Researcher: How does a binder hold a surface crowded with carboxylates, with only a few hydrophobic side chains among them? That is the problem on this START-like domain-containing protein from Bacteroidota.

The target: MPQQMKQFELEYVLQASQKVIFDRLSNPSGLSEWFADDVNQKGKVYTFIWDGSEQQAELITKKDNRLIRFHWLDSEDEDSYFEFKIEIDALTNDLSLIITDFADEDEIEESIELWDTQIAELKHVLGI

The starting nanobody: EVQLVESGGGLVQAGGSLRLSCVASGIIVEDNYLAWYRQPPGNERDWVATIRLDTKGRADSVKGRFTVSRDNAKNTLYLQMNSLEPEDTATYYCWDRNSKIWGQGTLVTVSS

Here is the predicted structure of the unmutated complex.
């Protein structure tokens, strides 16, 4: 039986420029620095590699320097996606990375821990 | 021994606001993975929001309306609920992932 996945969002404040961050969110070489061991792109399909295992995602939407959204091709929930969005506070210039993802209710906490680990690696790569 | 005590629930009209509190003992709120869950009448318990270190997460259904926060000096977790809707009616629970302890809950009723 398919389970209804829950949509959630996370906010991370990052001390780096919008263009630097978006390159690491959108380009295969940038994503391979922190998100996966290797990333390849052919057309709209991204192949992410972890420990020799491949997972493919389709690029759904890309808005330069603002947003990129992917759908895992092997997902049982056809409406699910993961998304990176950049928001800049007009007053303070603080950059927020907003991550939207989907997970089963009982996996929400583990998903957040995984994102925390991934974002910690992004911060490490960027020196922030 | 971990204890979590929620408060701040009550009856409120749609469009109104409430702030829930969860006072913790036996753990340090700043160092722990804490979450708010809610159980609507006759339904299963749903995740609402989480705070862990510098990370805040929340369910899409409460995006833009609910904000989780903490006061480390008072060892207290908060849920600020704005623009309340009748479907937000539920018993709200505080939960600590490490100890797996739940609070006893606080009832929020939103009337139309």
């Amino acid at each position: 039986m398919p389970q209804q996945m829950k949509q959630f969002e996370l906010e991370y404040v990052l001390q780096a420029s919008q263009k630097v961050i978006f390159d690491r969110l959108s380009n295969p070489s940038g994503l391979s620095e922190w998100f996966a061991d290797d990333v390849n792109q052919k057309g709209k399909v991204y192949t992410f590699i972890w420990d020799g295992s491949e997972q493919q995602a389709e690029l759904i939407t890309k808005k330069d320097n603002r947003l990129i959204r992917f759908h895992w091709l092997d997902s049982e929930d056809e409406d699910s996606y993961f998304e990176f969005k950049i928001e800049i506070d007009a007053l303070t210039n603080d950059l927020s990375l907003i991550i939207t993802d989907f997970a089963d209710e009982d996996e929400i906490e583990e998903s957040i821990e995984l994102w925390d680990t991934q974002i910690a690696e992004l911060k490490h790569v960027l020196g922030i | 021994e971990v204890q979590l005590v929620e408060s701040g629930g009550g009856l409120v009209q749609a469009g109104g606001s409430l702030r829930l509190s969860c006072v913790a003992s036996g753990i340090i709120v700043e160092d722990n993975y804490l979450a708010w869950y809610r159980q609507p009448p006759g339904n299963e318990r749903d995740w609402v929001a989480t705070i862990r270190l510098d990370t805040k997460g929340r369910a899409d259904s409460v995006k833009g309306r609910f904000t989780v926060s903490r006061d480390n000096a008072k060892n207290t977790l908060y849920l600020q609920m704005n623009s309340l809707e009748p479907e937000d009616t539920a018993t709200y629970y505080c939960w600590d992932r490490n100890s797996k302890i739940w609070g006893q809950g606080t009832l929020v009723t939103v009337s139309s």

Modeller: All structures and binding outcomes here are computed predictions, not assay measurements. Numbering is sequential along each chain, rather than by an antibody scheme. The site combines a target strand, K6 to Y12, with a helix carrying I108, E109, I112, E113 and D116. The nanobody pairs backbones with the strand and sets side chains against the helix. Each mutant is compared with the reference, the best design so far.

Researcher: Is R52N+K56L, in the binder's CDR2, predicted to improve on the reference?

Modeller: No, they are roughly equal, so the reference stays. N52 replaces a salt bridge to target D116 with a hydrogen bond. L56 keeps the backbone pairing with target E11 and also leans against it, while binder D54 gains a salt bridge to target K123. Gains and losses may cancel.

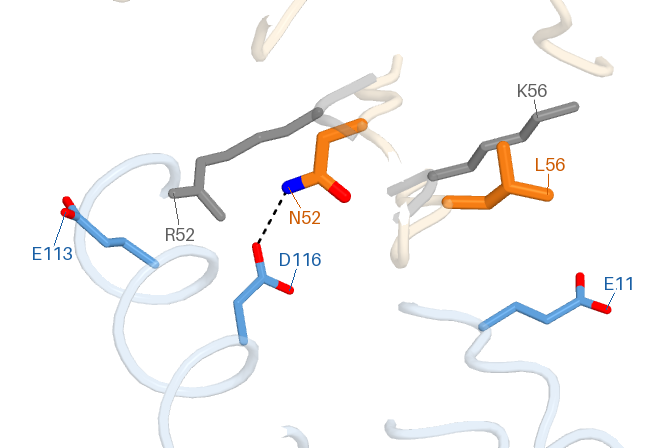
K56L and R52N near target E11, E113 and D116, with old side chains gray, new ones orange and target residues blue. Each close-up shows one of several predicted models, with close polar atoms joined by dashes; only those that persist from model to model count as bonds in the text.

Researcher: Is predicted binding lower or higher after Y33H+G57S+W95P?

Modeller: Much lower, with no reliable placement of the binder. In the reference, CDR1's Y33 covers target E109, I112 and E113, CDR3's W95 rests against E109, and G57 grazes the strand. Shrinking both aromatics may strip away too much surface, but the three effects cannot be separated.

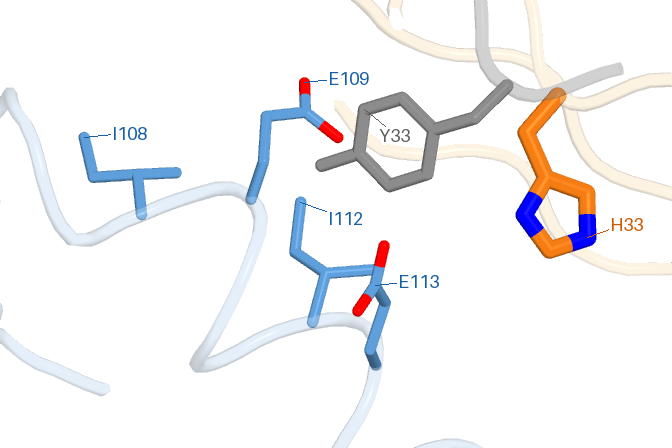
Y33H beside target I108, E109, I112 and E113.

Researcher: Could Y33R+D54G cost the binder some of its predicted grip?

Modeller: Yes, the grip loosens, and the binding geometry becomes uncertain. Arginine might seem suited to an acidic helix, but it gives up the ring covering target I112. Binder D54 only brushes target E11, though glycine there could make CDR2 floppier.

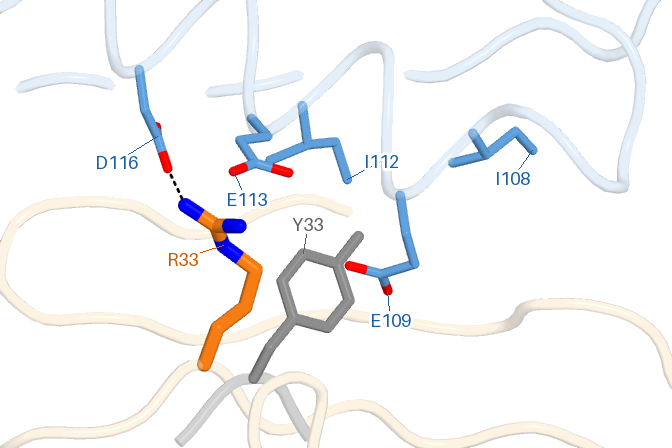
Y33R beside target E109, I112, E113 and D116.

Researcher: Is N32H+R52N bad news for predicted binding?

Modeller: No, binding rises greatly, and this becomes the reference. CDR1 position 32 has no steady target contact before or after, and N52 again hydrogen-bonds to target D116. Binder R58 and R97 gain salt bridges to target E11 and E109 respectively, and W95 switches from packing against E109 to hydrogen-bonding with it. H32 may reshape the loop, but neither substitution appears alone, so the credit stays shared.

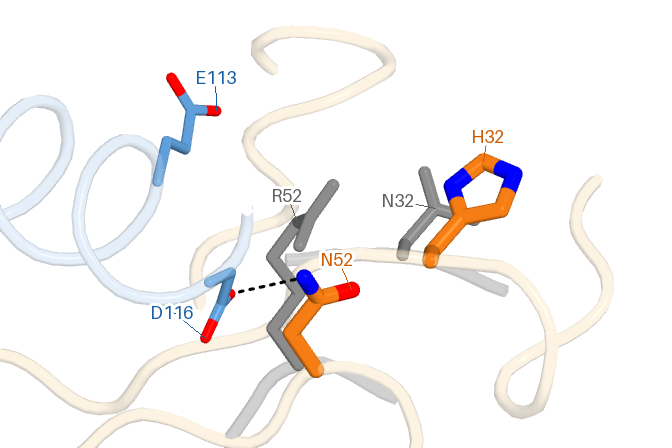
R52N and N32H, with target E113 and D116.

Researcher: Does A35R+K56R+R97N come out ahead in the predictions?

Modeller: No, it is a large step backward, with no dependable docking. It removes the salt bridges from binder R97 to target E109 and E113, and puts a bulky residue where A35 just reaches E109. Position 56 holds target E11 through its backbone, which arginine could in principle preserve.

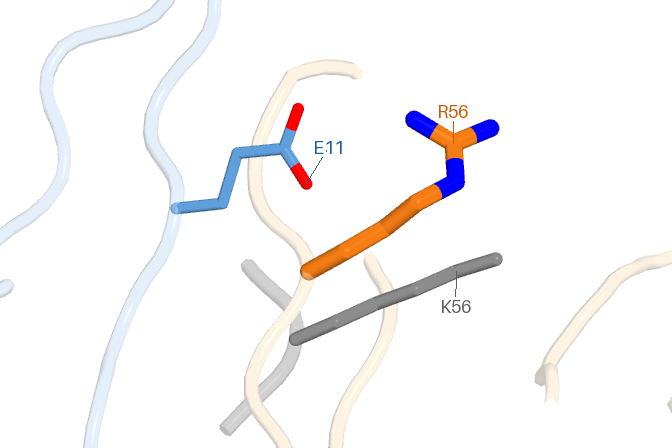
K56R beside target E11.

Researcher: Does Y33F alone lower or raise modelled binding?

Modeller: It raises it, and F33 is carried forward. The ring still covers target E109, I112 and E113, although the reference's hydrogen bond from Y33 to the E109 backbone disappears. I infer that the ring does the useful work, and that the hydroxyl does not repay the cost of shedding its water.

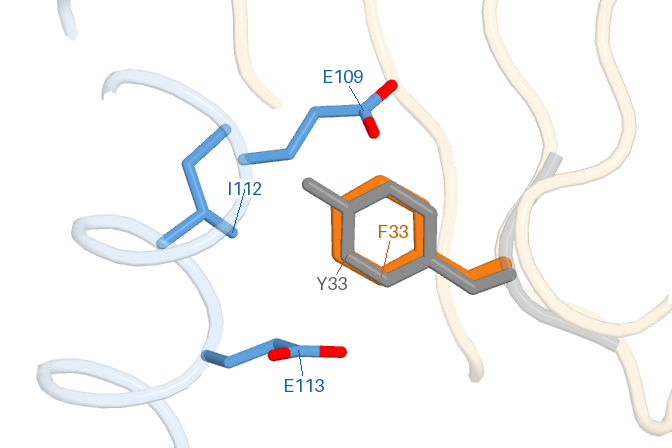
Y33F against target E109, I112 and E113.

Researcher: Is G57R expected to weaken the hold?

Modeller: Yes, severely, and no convincing complex emerges. Binder G57 skims target E9 and L10, between two residues that pair with the strand. Arginine probably lacks room there, or the backbone needs glycine's freedom.

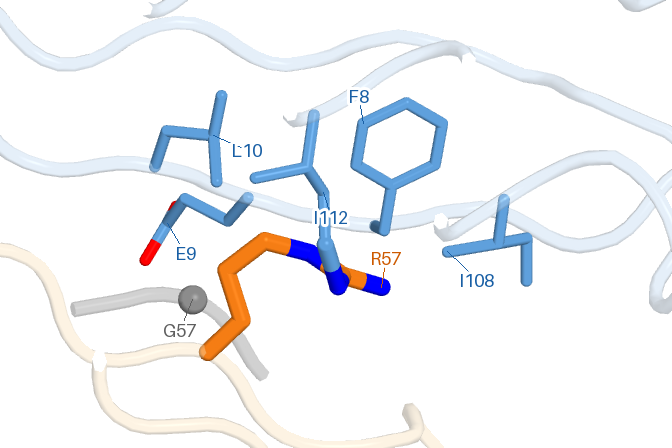
G57R near target F8, E9, L10 and I112.

Researcher: Does T50P spell trouble in the model?

Modeller: Yes, binding suffers badly, and the binder's position is unresolved. Its T50 lies against target I112. Proline removes a backbone hydrogen-bond donor and restricts the chain, which may distort the start of CDR2.

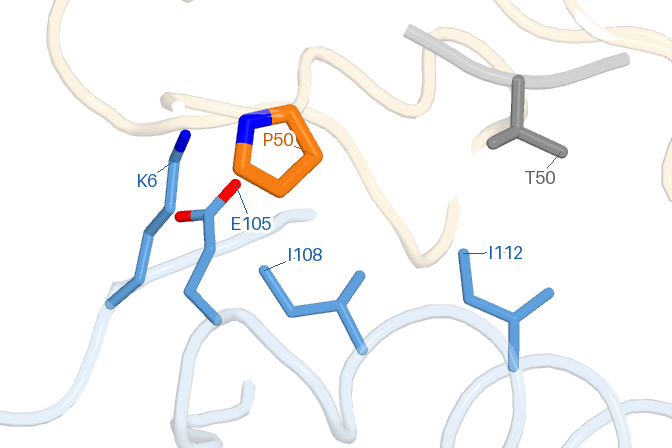
T50P laid onto the earlier design's pose, near target I108 and I112.

Researcher: Is R97N by itself a predicted improvement?

Modeller: No, a large setback. Binder N97 still touches target E109 and hydrogen-bonds to E113, but both salt bridges vanish. A short, neutral amide seems a poor replacement for a long cation serving neighboring glutamates.

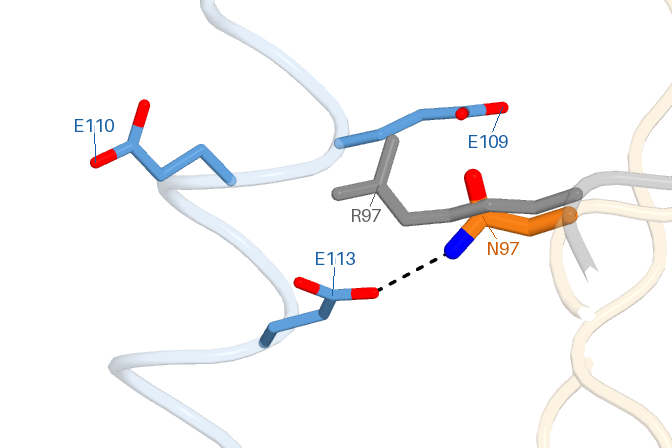
R97N facing target E109, E110 and E113.

Researcher: Which way does computed binding move with F33Y+R58Y?

Modeller: Far lower, leaving no trustworthy arrangement to inspect. The pair restores the less favored hydroxyl at binder position 33 and removes the charge with which R58 bridges to target E9. Either could contribute.

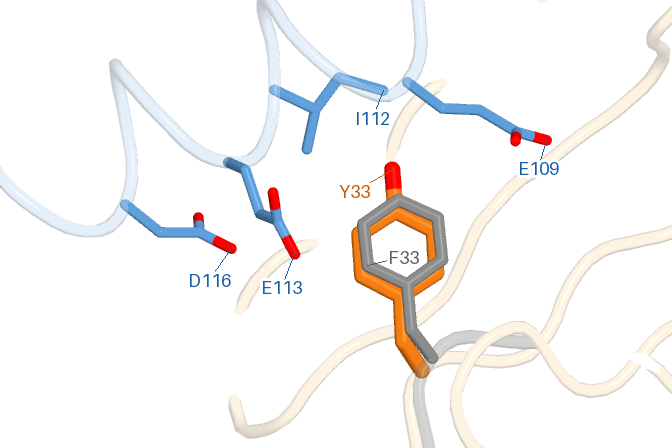
F33Y near target E109, I112, E113 and D116.

Researcher: Could D54K+K56M+R58K loosen the modelled grip?

Modeller: Yes, greatly, and the model cannot settle on a complex. In the reference, binder D54 lightly meets target E11, while K56 and R58 pair backbones with E11 and E9. Those bonds need no particular side chain, so the contacts do not explain the loss.

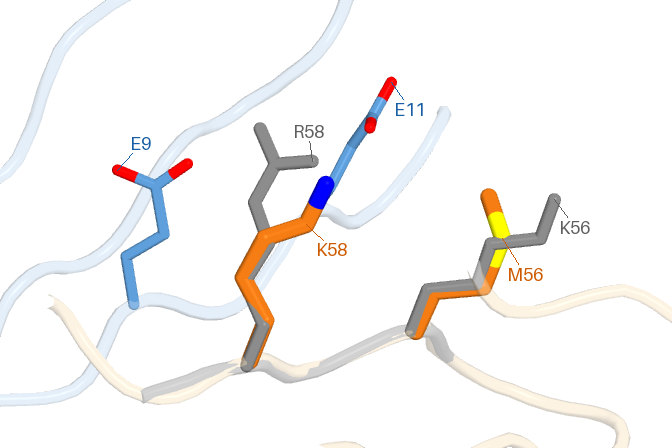
K56M and R58K along target E9 and E11.

Researcher: Is T50I+D54S+R58K bad for predicted binding?

Modeller: No, binding rises, and all three enter the reference. I50 offers target I112 a fully hydrophobic partner. S54 removes a negative charge and settles against target D116. K58 loses the salt bridge to target E9 but keeps the backbone pairing, and binder T55 moves its hydrogen bond from D116 to the target's E11 backbone. No single substitution can claim the gain.

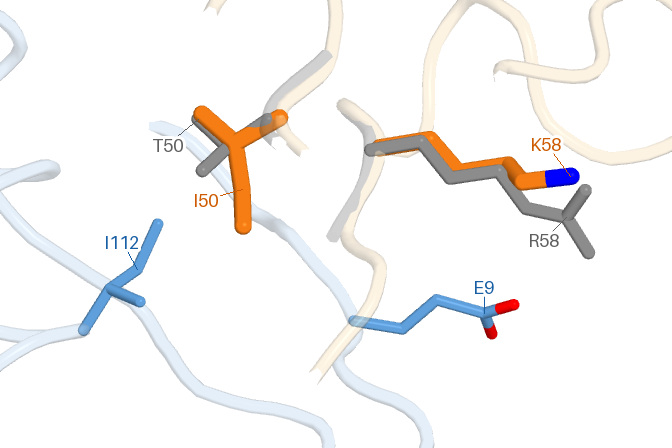
R58K and T50I beside target E9 and I112.

Researcher: Is S54G+W95L predicted to beat that reference?

Modeller: No, it falls far behind, without a credible docked structure. Glycine removes the binder side chain resting on target D116, and leucine cannot supply the hydrogen bond W95 gives target E109. Both losses may matter.

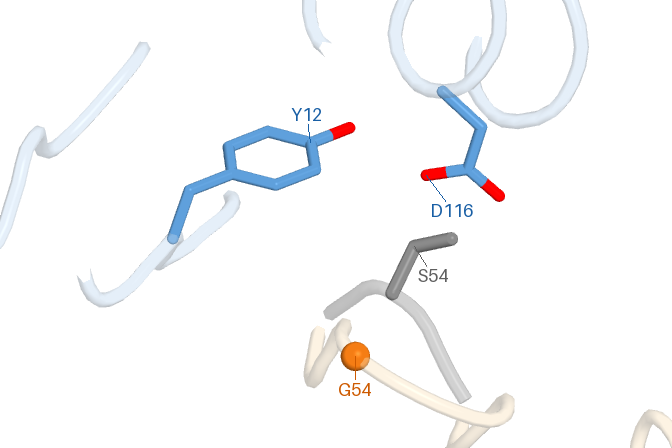
S54G near target Y12 and D116.

Researcher: Is expected binding lower or higher with N52Y+S54Y?

Modeller: Much lower. Both new rings touch target D116, and Y54 also reaches target Y12. However, N52's hydrogen bond to D116 goes, as does a backbone bond from binder W47 to target K6. The added bulk may shift the whole binder.

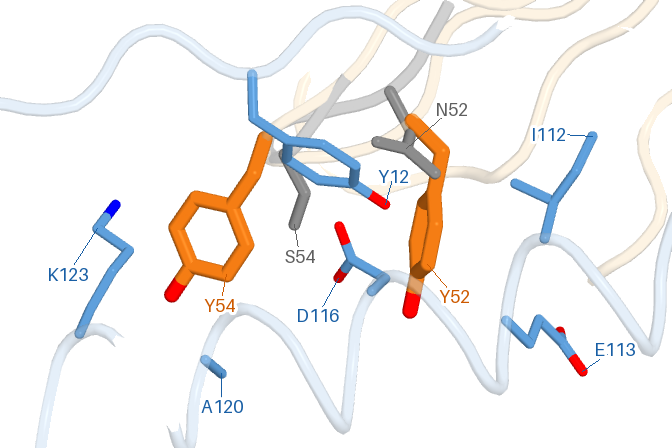
S54Y and N52Y near target Y12, D116 and K123.

Researcher: Might F33Y+S54W+T55S cost some predicted grip?

Modeller: Yes, it slackens. Binder Y33 hydrogen-bonds to target D116 and still meets E113, but leaves E109 and I112. W54 stays against D116. S55 still touches target Y12, but trades the E11 backbone bond for one to D116. The extra bonds to that aspartate apparently fail to offset the losses.

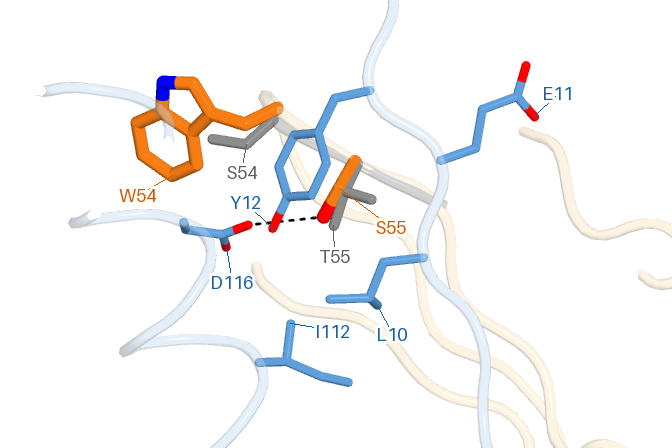
T55S and S54W near target E11, Y12 and D116.

Researcher: Is S54N bad news in the predictions?

Modeller: No, it is neutral, and S54 stays. Binder N54 keeps the contact with target D116 and adds a hydrogen bond, which may merely replace one with water.

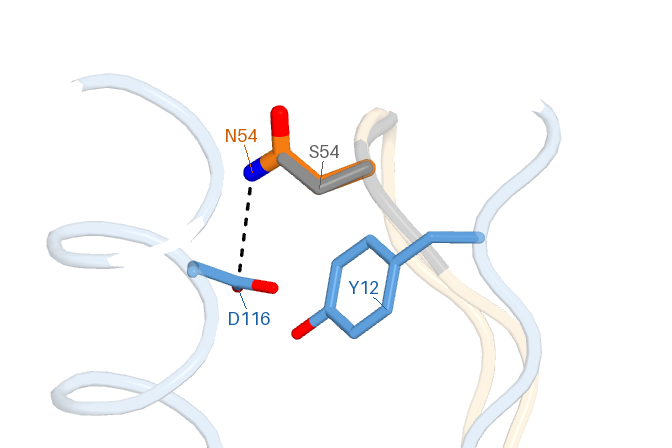
S54N beside target Y12 and D116.

Researcher: Which design is best overall?

Modeller: The one carrying N32H+Y33F+T50I+R52N+D54S+R58K. It is predicted to bind far better than the start, with a confidently modelled interface.

Its sequence: EVQLVESGGGLVQAGGSLRLSCVASGIIVEDHFLAWYRQPPGNERDWVAIINLSTKGKADSVKGRFTVSRDNAKNTLYLQMNSLEPEDTATYYCWDRNSKIWGQGTLVTVSS

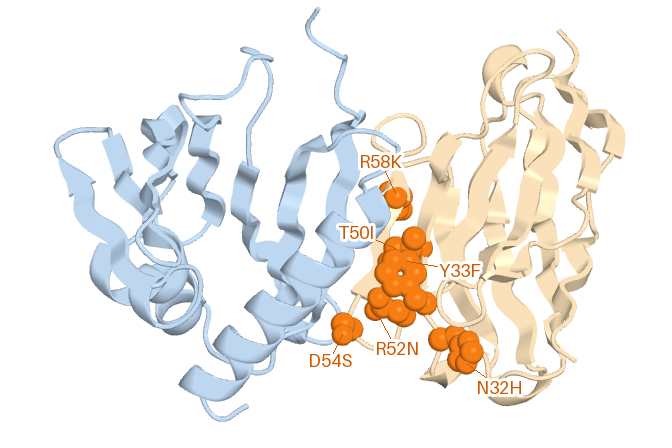
The final complex, with the target pale blue, the binder pale orange and side chains that differ from the start as orange spheres.

Researcher: What does this target want from a binder?

Modeller: The predictions favor a hydrophobic core with selectively placed polar partners. Binder F33, W47 and I50 cover target I112, with W47 also reaching F8 and I108. At position 33, phenylalanine is preferred to tyrosine.

For the helix's acids, they favor a long cation at binder position 97, bridging E109 and E113, while Y37 and W95 donate hydrogen bonds to E109. Near target D116, compact neutral residues fit: asparagine at 52, and serine or asparagine at 54.

Along the strand, binder K56, K58 and D60 pair backbones with target E11, E9 and Q7, supported by T55's hydrogen bond to E11 and K63's salt bridge to E9.

The predictions argue against proline at binder position 50, bulk at 57, losing the charge at 97 and, less certainly, large rings at 52 and 54 or replacing W95. Positive charge appears useful where it can reach an acid without disturbing the fit.